# A nanobody against a *Chloropicon* cupin

The target, a cupin from *Chloropicon*: MPPLEKQTFGQGDVKDFPKAQVVTNIHSNFRISKLTVQPGWKWSECIKPLAGTDSCQVAHCGVVTEGSMCVKMEDGTEQTFNAGDSFYIPPGHDGWVVGDTPMVGYEFATRSENVWNTDKKE

The starting nanobody, numbered sequentially along its chain: QVQLVESGGGLVQAGGSLRLSCAASERLSKYFDNGWFRQAPGKEREFVAAIDWDGRITDYADSVKGRFTISRDNNKNTISLQMNSLKPEDTAVYYCAAAFWPLDTWNEENYTHWGQGTQVTVSS

Structure prediction before any mutation:
């Protein structure tokens, strides 16, 4: 069982992208990333040249705390997420900030319990 | 195709050391997180270690903590795995891989680019 943990986002791993900043805190059993995404940001314009894929292939889960983000799936499905919404966004999407307010959100990832957890060998 | 190339594998005695190197393209070194995975005969591929794109955050499987060190040199576009205190259980093909965005680095499904692998054999 991991101990009681705290990390402040100002001390996390900072990644700067065009019109966006992602700060990741790593805990014993999960990661949490704070996303601050500016008006005018769109994945297909700002991130696609760096990622090298036709659409975002990352699955996301988390919450929006400020502003709004619209997500469009490859199948044409669209959803707008506003402050107070939780989300799951499967691979294969584009997304963009809605309006003139930055979107702030938090994404979560947990450690896998699959075959990659080698402590079970003991 | 040849965007990630591993080297440095070989045969080593138990208790010995090896240093694996992964030559990455500039894009895969500069904008991607990198990881090492390994696959022993008859087993599923497993996470070994990961390092973020600027080298500030590292993570390790529990079975290798304290023995293995991942590092990167962004001037040479290389990712390295220093493997110390090797055990026969470390025998496997080792793969270098790259993932975009701050993801769950333990999950191999998040890695979009893979090297061809290098064999490490640890004799007793």
């Amino acid at each position: 069982m991991p101990p009681l943990e705290k990390q402040t986002f100002g001390q996390g791993d900072v990644k700067d992208f065009p019109k966006a900043q992602v700060v990741t805190n790593i805990h014993s059993n999960f990661r949490i990333s704070k996303l601050t995404v500016q008006p005018g940001w769109k994945w297909s314009e700002c991130i696609k040249p760096l990622a090298g894929t036709d659409s975002c292939q990352v699955a996301h889960c988390g919450v929006v705390t400020e502003g709004s983000m619209c997500v469009k799936m490859e199948d044409g499905t669209e959803q707008t997420f506003n402050a107070g919404d939780s989300f799951y966004i499967p691979p294969g999407h584009d997304g963009w900030v809605v309006g003139d307010t930055p979107m702030v959100g938090y994404e979560f990832a947990t450690r896998s319990e699959n075959v990659w957890n080698t402590d079970k060998k003991e | 195709q040849v965007q990630l190339v591993e080297s440095g594998g070989g045969l080593v005695q138990a208790g010995g050391s090896l240093r694996l190197s992964c030559a990455a393209s500039e894009r895969l070194s500069k904008y991607f997180d990198n990881g090492w995975f390994r696959q022993a005969p008859g087993k599923e591929r497993e996470f070994v270690a990961a390092i973020d794109w600027d080298g500030r955050i590292t993570d390790y499987a529990d079975s290798v903590k304290g023995r293995f060190t991942i590092s990167r040199d962004n001037n040479k576009n290389t990712i390295s795995l220093q493997m110390n205190s090797l055990k026969p259980e470390d025998t496997a093909v080792y793969y270098c891989a790259a993932a975009f965005w701050p993801l769950d680095t333990w999950n191999e499904e998040n890695y979009t680019h893979w090297g061809q692998g290098t064999q490490v054999t640890v004799s007793s």

All structures and binding outcomes here are computed, and none has been checked by experiment.

## CDR1 and the rim around target K15

The first mutant combines F32V in CDR1 with W53Q in CDR2, and its predicted affinity is lower than that of the starting design. F32 rests against target A51, which the shorter valine does not steadily reach. Glutamine at 53 still lies against target K15, but without a ring. Lost aromatic surface at either site could be responsible.

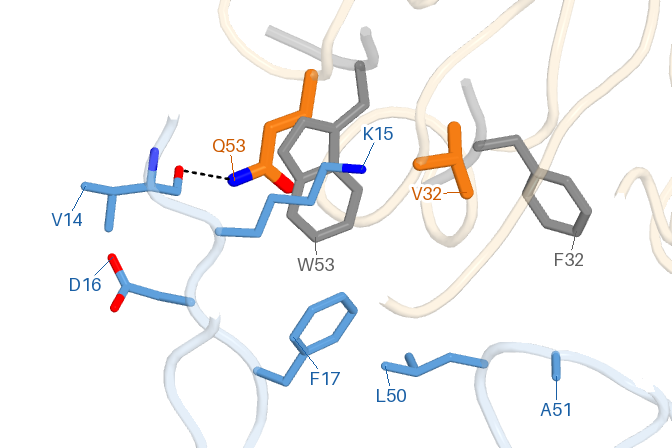
W53Q and F32V near target K15, F17, L50 and A51, with old side chains gray, new ones orange and target residues blue. In every panel, a dashed line is a polar contact in that particular model; the text counts only contacts that most of the models share.

With Y31K in CDR1, predicted binding is essentially unchanged. The tyrosine's packing on target L50 gives way to a hydrogen bond from lysine to the backbone of target D16. The pose shifts, and binder R56 pairs with target D13 while approaching the like charge of target K15. Gains and losses seem to cancel, and the starting design remains the current lead.

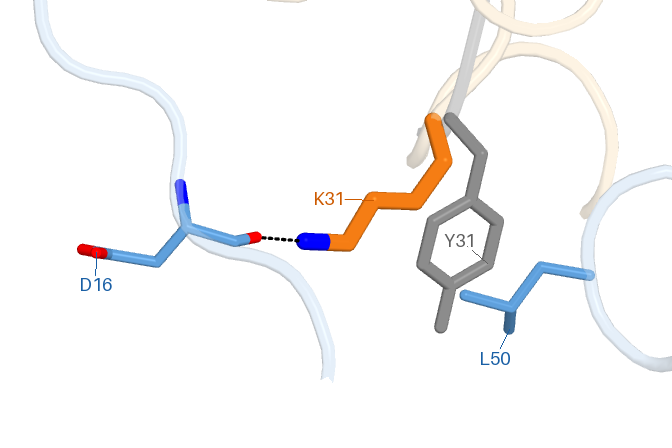
Y31K with target D16 and L50.

## CDR3 and the target's strands

The CDR3 edits W101F and E108H are together computed to be favorable, and both are carried forward. Tryptophan touches target F17, V22, L35, V58 and H60, whereas phenylalanine, in a shifted pose, covers target K15, F17 and V22. Neither residue at 108 makes steady contact. The smaller ring may let the binder settle differently, and binder D54 does leave a potentially repulsive position beside target D13.

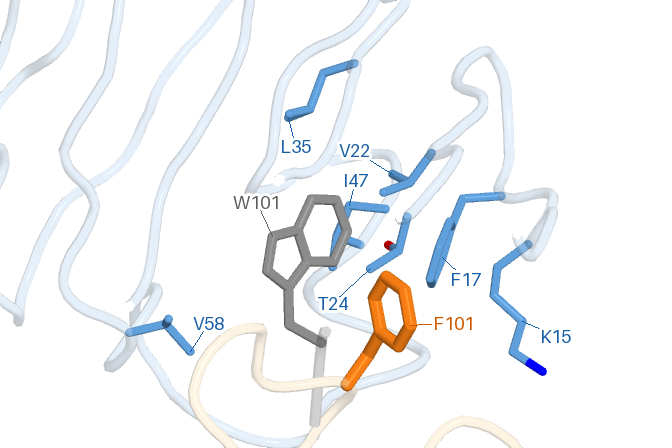
W101F among target K15, F17, V22, L35 and V58.

Predicted affinity rises with P102S and D104N, also in CDR3, and this mutant becomes the current lead. Serine sits against target V58, where proline has no lasting contact. Asparagine, like the aspartate it replaces, only grazes target A109 and T110. In CDR1, binder S29 gains a hydrogen bond to the backbone of target L50. Freeing the loop from proline's constraint may help, though removing a charge could also contribute.

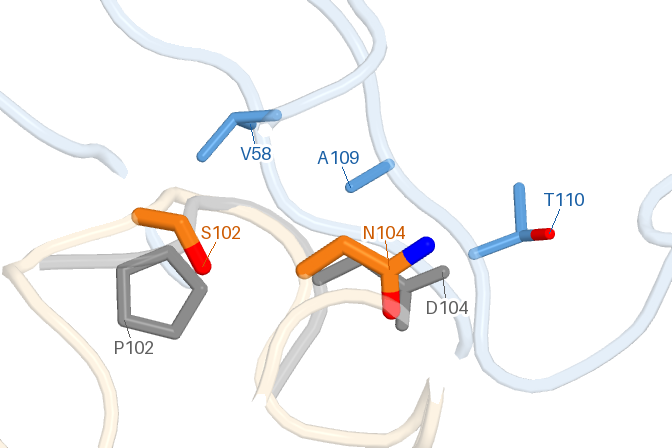
D104N and P102S beside target V58, A109 and T110.

## CDR2 and the charged patch

A mutant carrying I57R and D59E in CDR2 ranks worse than the current lead. Arginine retains the isoleucine's packing on target D13 and I26 and adds a salt bridge to D13. Glutamate preserves the aspartate's bridges to target R31 and R111. The contacts do not explain the decline, although longer, more flexible side chains generally cost more to hold in place.

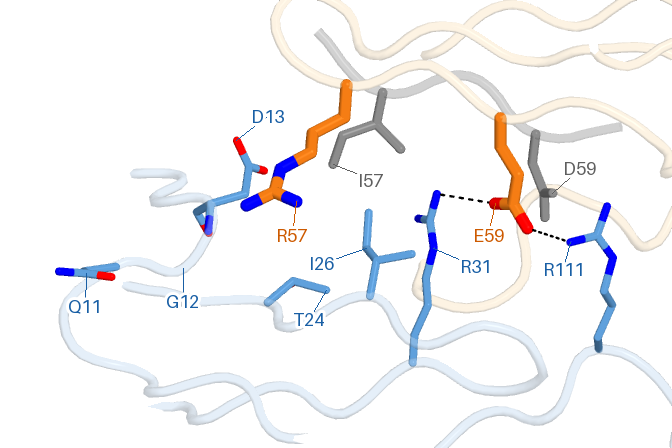
I57R and D59E with target D13, I26, R31 and R111.

## The helical patch and its neighboring strands

Predicted affinity falls sharply when F32L, R56T, F100Y and S102G are combined. Leucine at 32 loses target A51, and glycine at 102 loses target V58. In CDR2, threonine at 56 reduces a salt bridge with target D13 to a hydrogen bond. Tyrosine at 100 keeps target L50 and A51 but lets go of F17 and I47, perhaps because its hydroxyl suits that nonpolar surface poorly. The pose shifts and CDR3 gains hydrogen bonds to target R31, which apparently cannot offset the scattered losses.

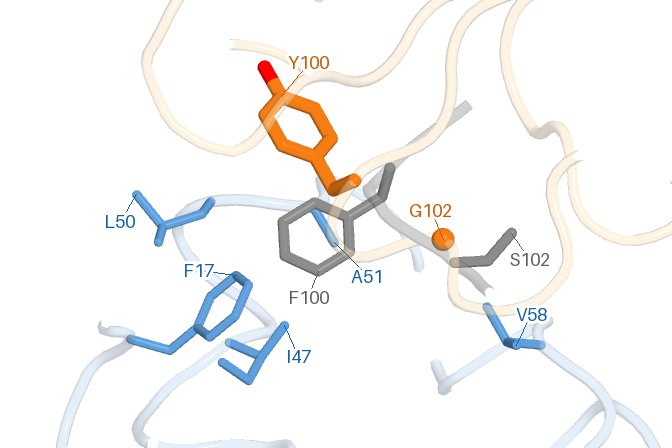
F100Y and S102G near target F17, I47, L50, A51 and V58.

The set I57K, L103H, N104S and T112I is computed to be strongly unfavorable. Lysine at 57 keeps target D13 but loses I26. In CDR3, L103 spreads across target R31, S33, E107, F108 and A109, while histidine holds only E107 and A109, with a hydrogen bond to the glutamate. Positions 104 and 112 remain marginal. Binder S29 also loses its hydrogen bond, and binder R56 its salt bridge. Thinner packing is a plausible cause, but no edit can be singled out.

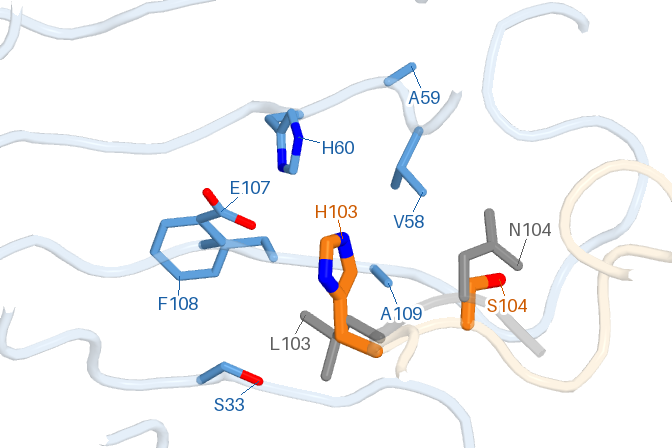
L103H and N104S near target S33, E107, F108 and A109.

With S29D, I57S, D59L and F100W, predicted binding is greatly reduced. The mutant cannot be placed reliably on the target, so any explanation rests on what the old residues do. Leucine cannot replace the salt bridges from binder D59 to target R31 and R111, and serine offers target I26 less surface. Aspartate at 29 may disturb the bond to the target L50 backbone, while tryptophan may crowd the site that binder F100 occupies.

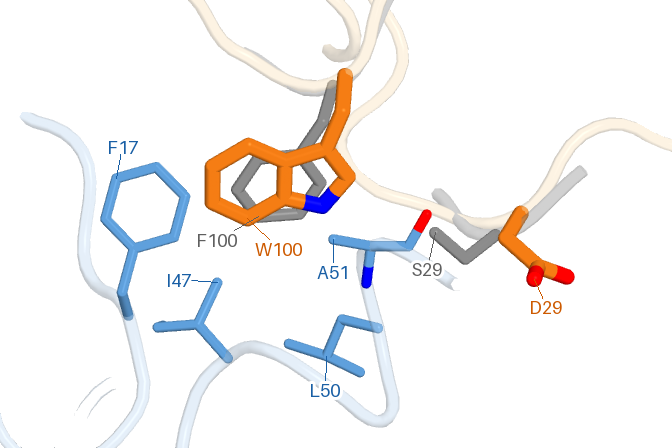
F100W and S29D with target F17, I47, L50 and A51.

The mutant with F32Y, I57N, F100W and L103K ranks far worse. It too lacks a trustworthy pose. It shares with the previous mutant a bulkier ring at 100 and a polar residue at 57, which casts suspicion on both without isolating either. Lysine at 103 would also bring a positive charge near target R31, and the effect of tyrosine at 32 cannot be read here.

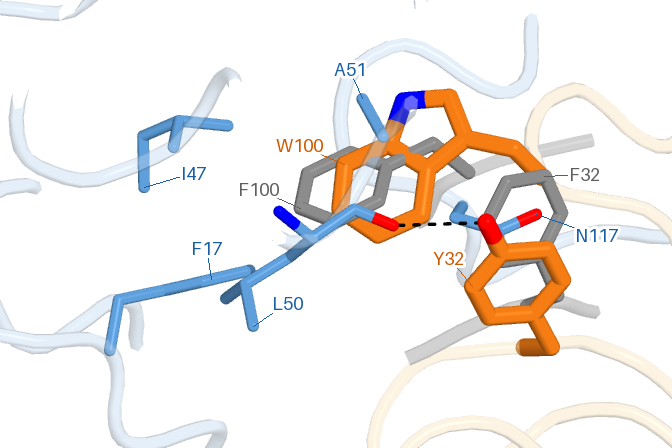
F100W and F32Y with target F17, I47, L50 and A51.

## The face around target F17, T24 and S33

Predicted affinity is much lower with F101H and N104P. Histidine keeps target K15 and F17 but loses V22, and proline gives up the light touch on target A109 and T110. Binder S29 loses its hydrogen bond, and binder D54 again approaches target D13. A polar ring probably suits the nonpolar patch less well, and proline may also distort CDR3.

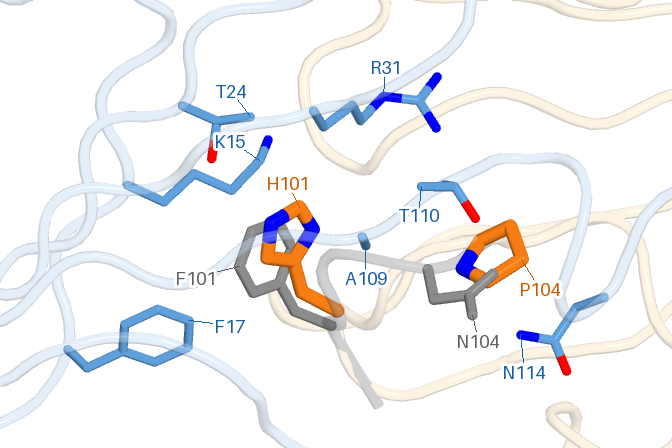
F101H and N104P near target K15, F17, A109 and T110.

Combining F32Y, W53Y, L103T and T112V improves predicted binding, and all four edits enter the current lead. Tyrosine at 32 keeps the packing on target A51 and adds a hydrogen bond to its backbone. Tyrosine at 53 covers target F17 as well as K15. Threonine at 103 trades leucine's broad contact for packing on target S33 and a hydrogen bond to target E107, and valine at 112 settles against target Q57.

Elsewhere, binder N110 gains a bond to the target A59 backbone and binder I57 reaches target T24, while binder F100 leaves target F17. Credit belongs to the group. Histidine at 103 also bonds to E107 in a much poorer mutant, so that bond alone guarantees nothing.

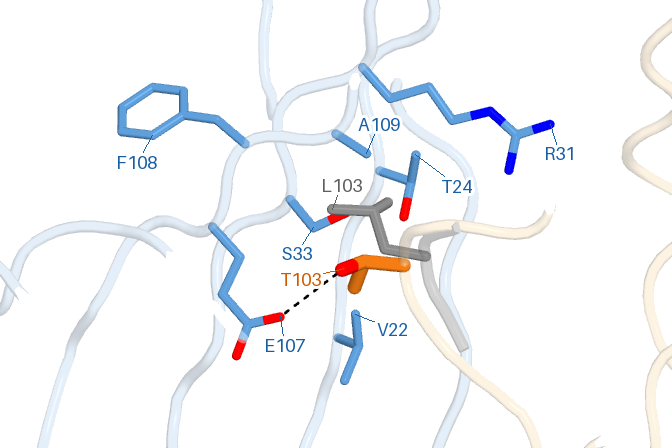
L103T among target R31, S33, E107 and A109.

The CDR2 pair I57R and T58I is computed to be unfavorable. Isoleucine at 57 spans target D13, T24 and I26, but arginine now touches only I26 and forms no salt bridge. Position 58 loses its faint contact with target R31. Both mutants with arginine at 57 fare worse, which suggests that a compact nonpolar residue fits better, although that edit is never tested alone.

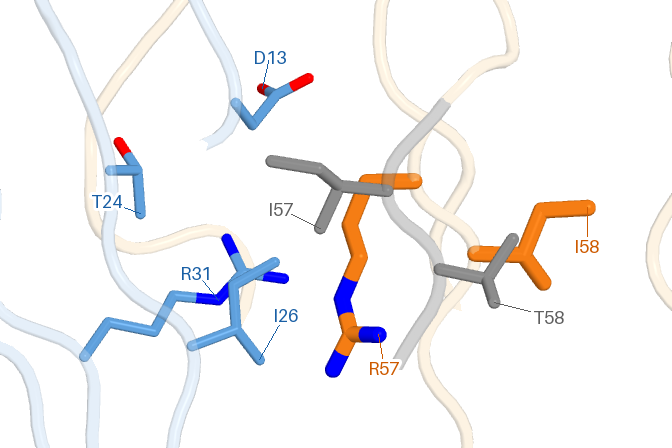
I57R and T58I beside target D13, T24, I26 and R31.

## CDR3 and the target's loops

Predicted affinity is higher with the single edit W106G in CDR3, which is carried forward. Tryptophan lies along target A109, T110 and R111, and glycine makes no steady contact at all. However, the backbone of binder T58 now hydrogen-bonds to target R111, and framework residue D62 bonds to and packs against target S112. The large ring may have been keeping this target loop from the body of the nanobody.

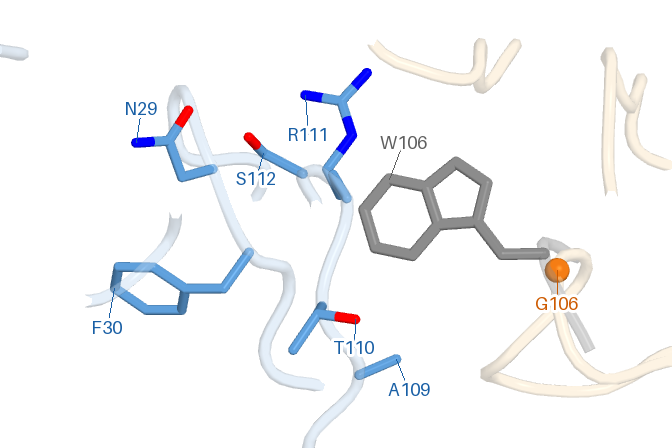
W106G beside target A109, T110, R111 and S112.

K30S and E109I leave predicted binding about the same, so neither is kept. Position 30, in CDR1, has no steady contact before or after. At 109, in CDR3, a hydrogen bond to target Y88 is exchanged for packing on target A59 and P91, apparently an even trade.

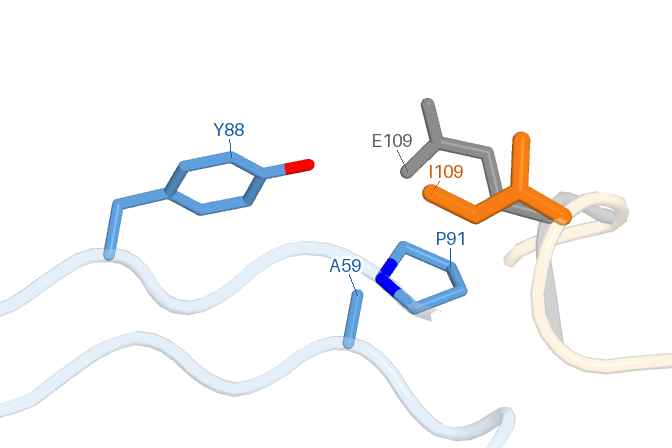
E109I with target A59, Y88 and P91.

With N110I alone, predicted affinity falls steeply. No dependable pose remains. The asparagine, in CDR3, packs on target V58 and hydrogen-bonds to the backbone of target A59. Isoleucine's side chain cannot make that bond, and its branching may also strain the loop.

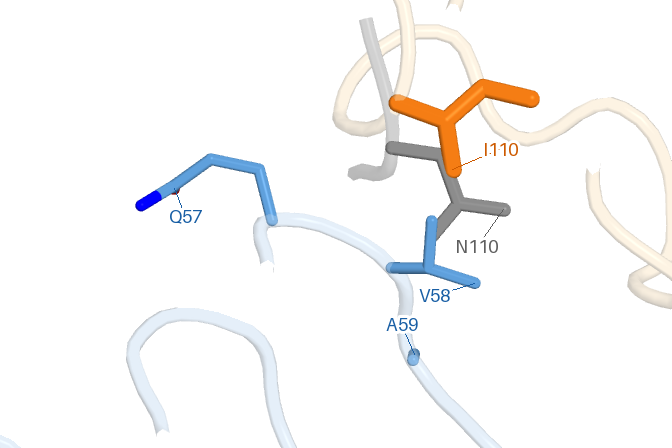
N110I near target Q57, V58 and A59.

The mutant bearing D52T, T58Q, F101L and S102H ranks far worse than the current lead. Its binding geometry is uncertain. Threonine at 52 removes the charge that pairs with target K15, and leucine at 101 removes the ring lying on target F17 and V22. Histidine may be too large for serine's place against target V58. Binder T58 bonds through its backbone, so the effect of glutamine is harder to judge.

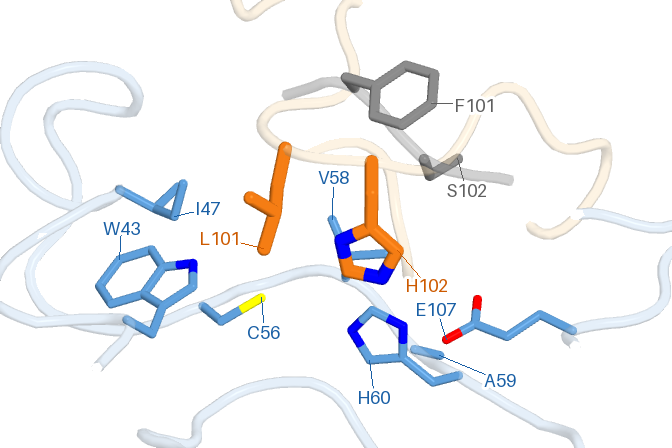
S102H and F101L, laid onto the earlier design's pose, near target I47, V58, A59 and H60.

## What the target wants from a binder

The best design is the lead that emerges from W106G. It carries F32Y, W53Y, W101F, P102S, L103T, D104N, W106G, E108H and T112V, has a confidently modelled interface, and ranks far better than the start.

Its sequence: QVQLVESGGGLVQAGGSLRLSCAASERLSKYYDNGWFRQAPGKEREFVAAIDYDGRITDYADSVKGRFTISRDNNKNTISLQMNSLKPEDTAVYYCAAAFFSTNTGNHENYVHWGQGTQVTVSS

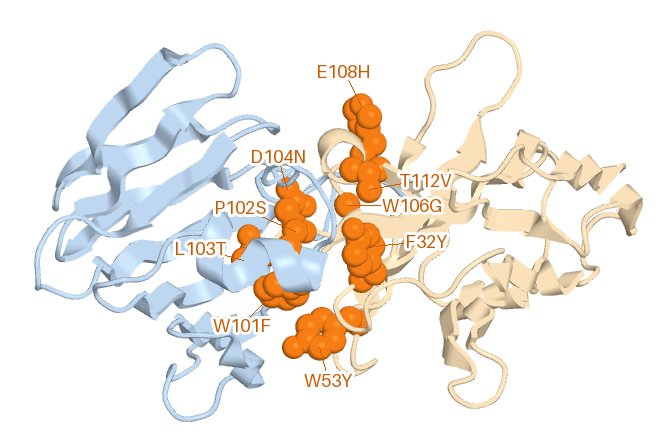
The final complex, with the target pale blue, the binder pale orange and side chains that differ from the start as orange spheres.

The predictions favor medium-sized aromatic rings on the nonpolar patches: binder F100 on target I47, L50 and A51, binder F101 on target F17 and V22, binder Y32 at target A51, and binder Y53 over target K15 and F17. Binder I57 supplies compact packing on target T24 and I26. Around these, the favored design matches charges, with binder D52 and D54 at target K15, binder R56 at target D13, and binder D59 at target R31 and R111.

In CDR3, the predictions favor small polar residues at 102 and 103, asparagine at 110 to bond with the target A59 backbone, and glycine over tryptophan at 106. The last two preferences are the clearest, since each rests on a single edit. Positions 30, 31 and 109 appear more tolerant.

The changes to avoid are isoleucine at 110 and, on the weaker evidence of combined edits, polar or charged residues at 57, larger rings at 100, histidine or leucine at 101, and loss of the ring at 32.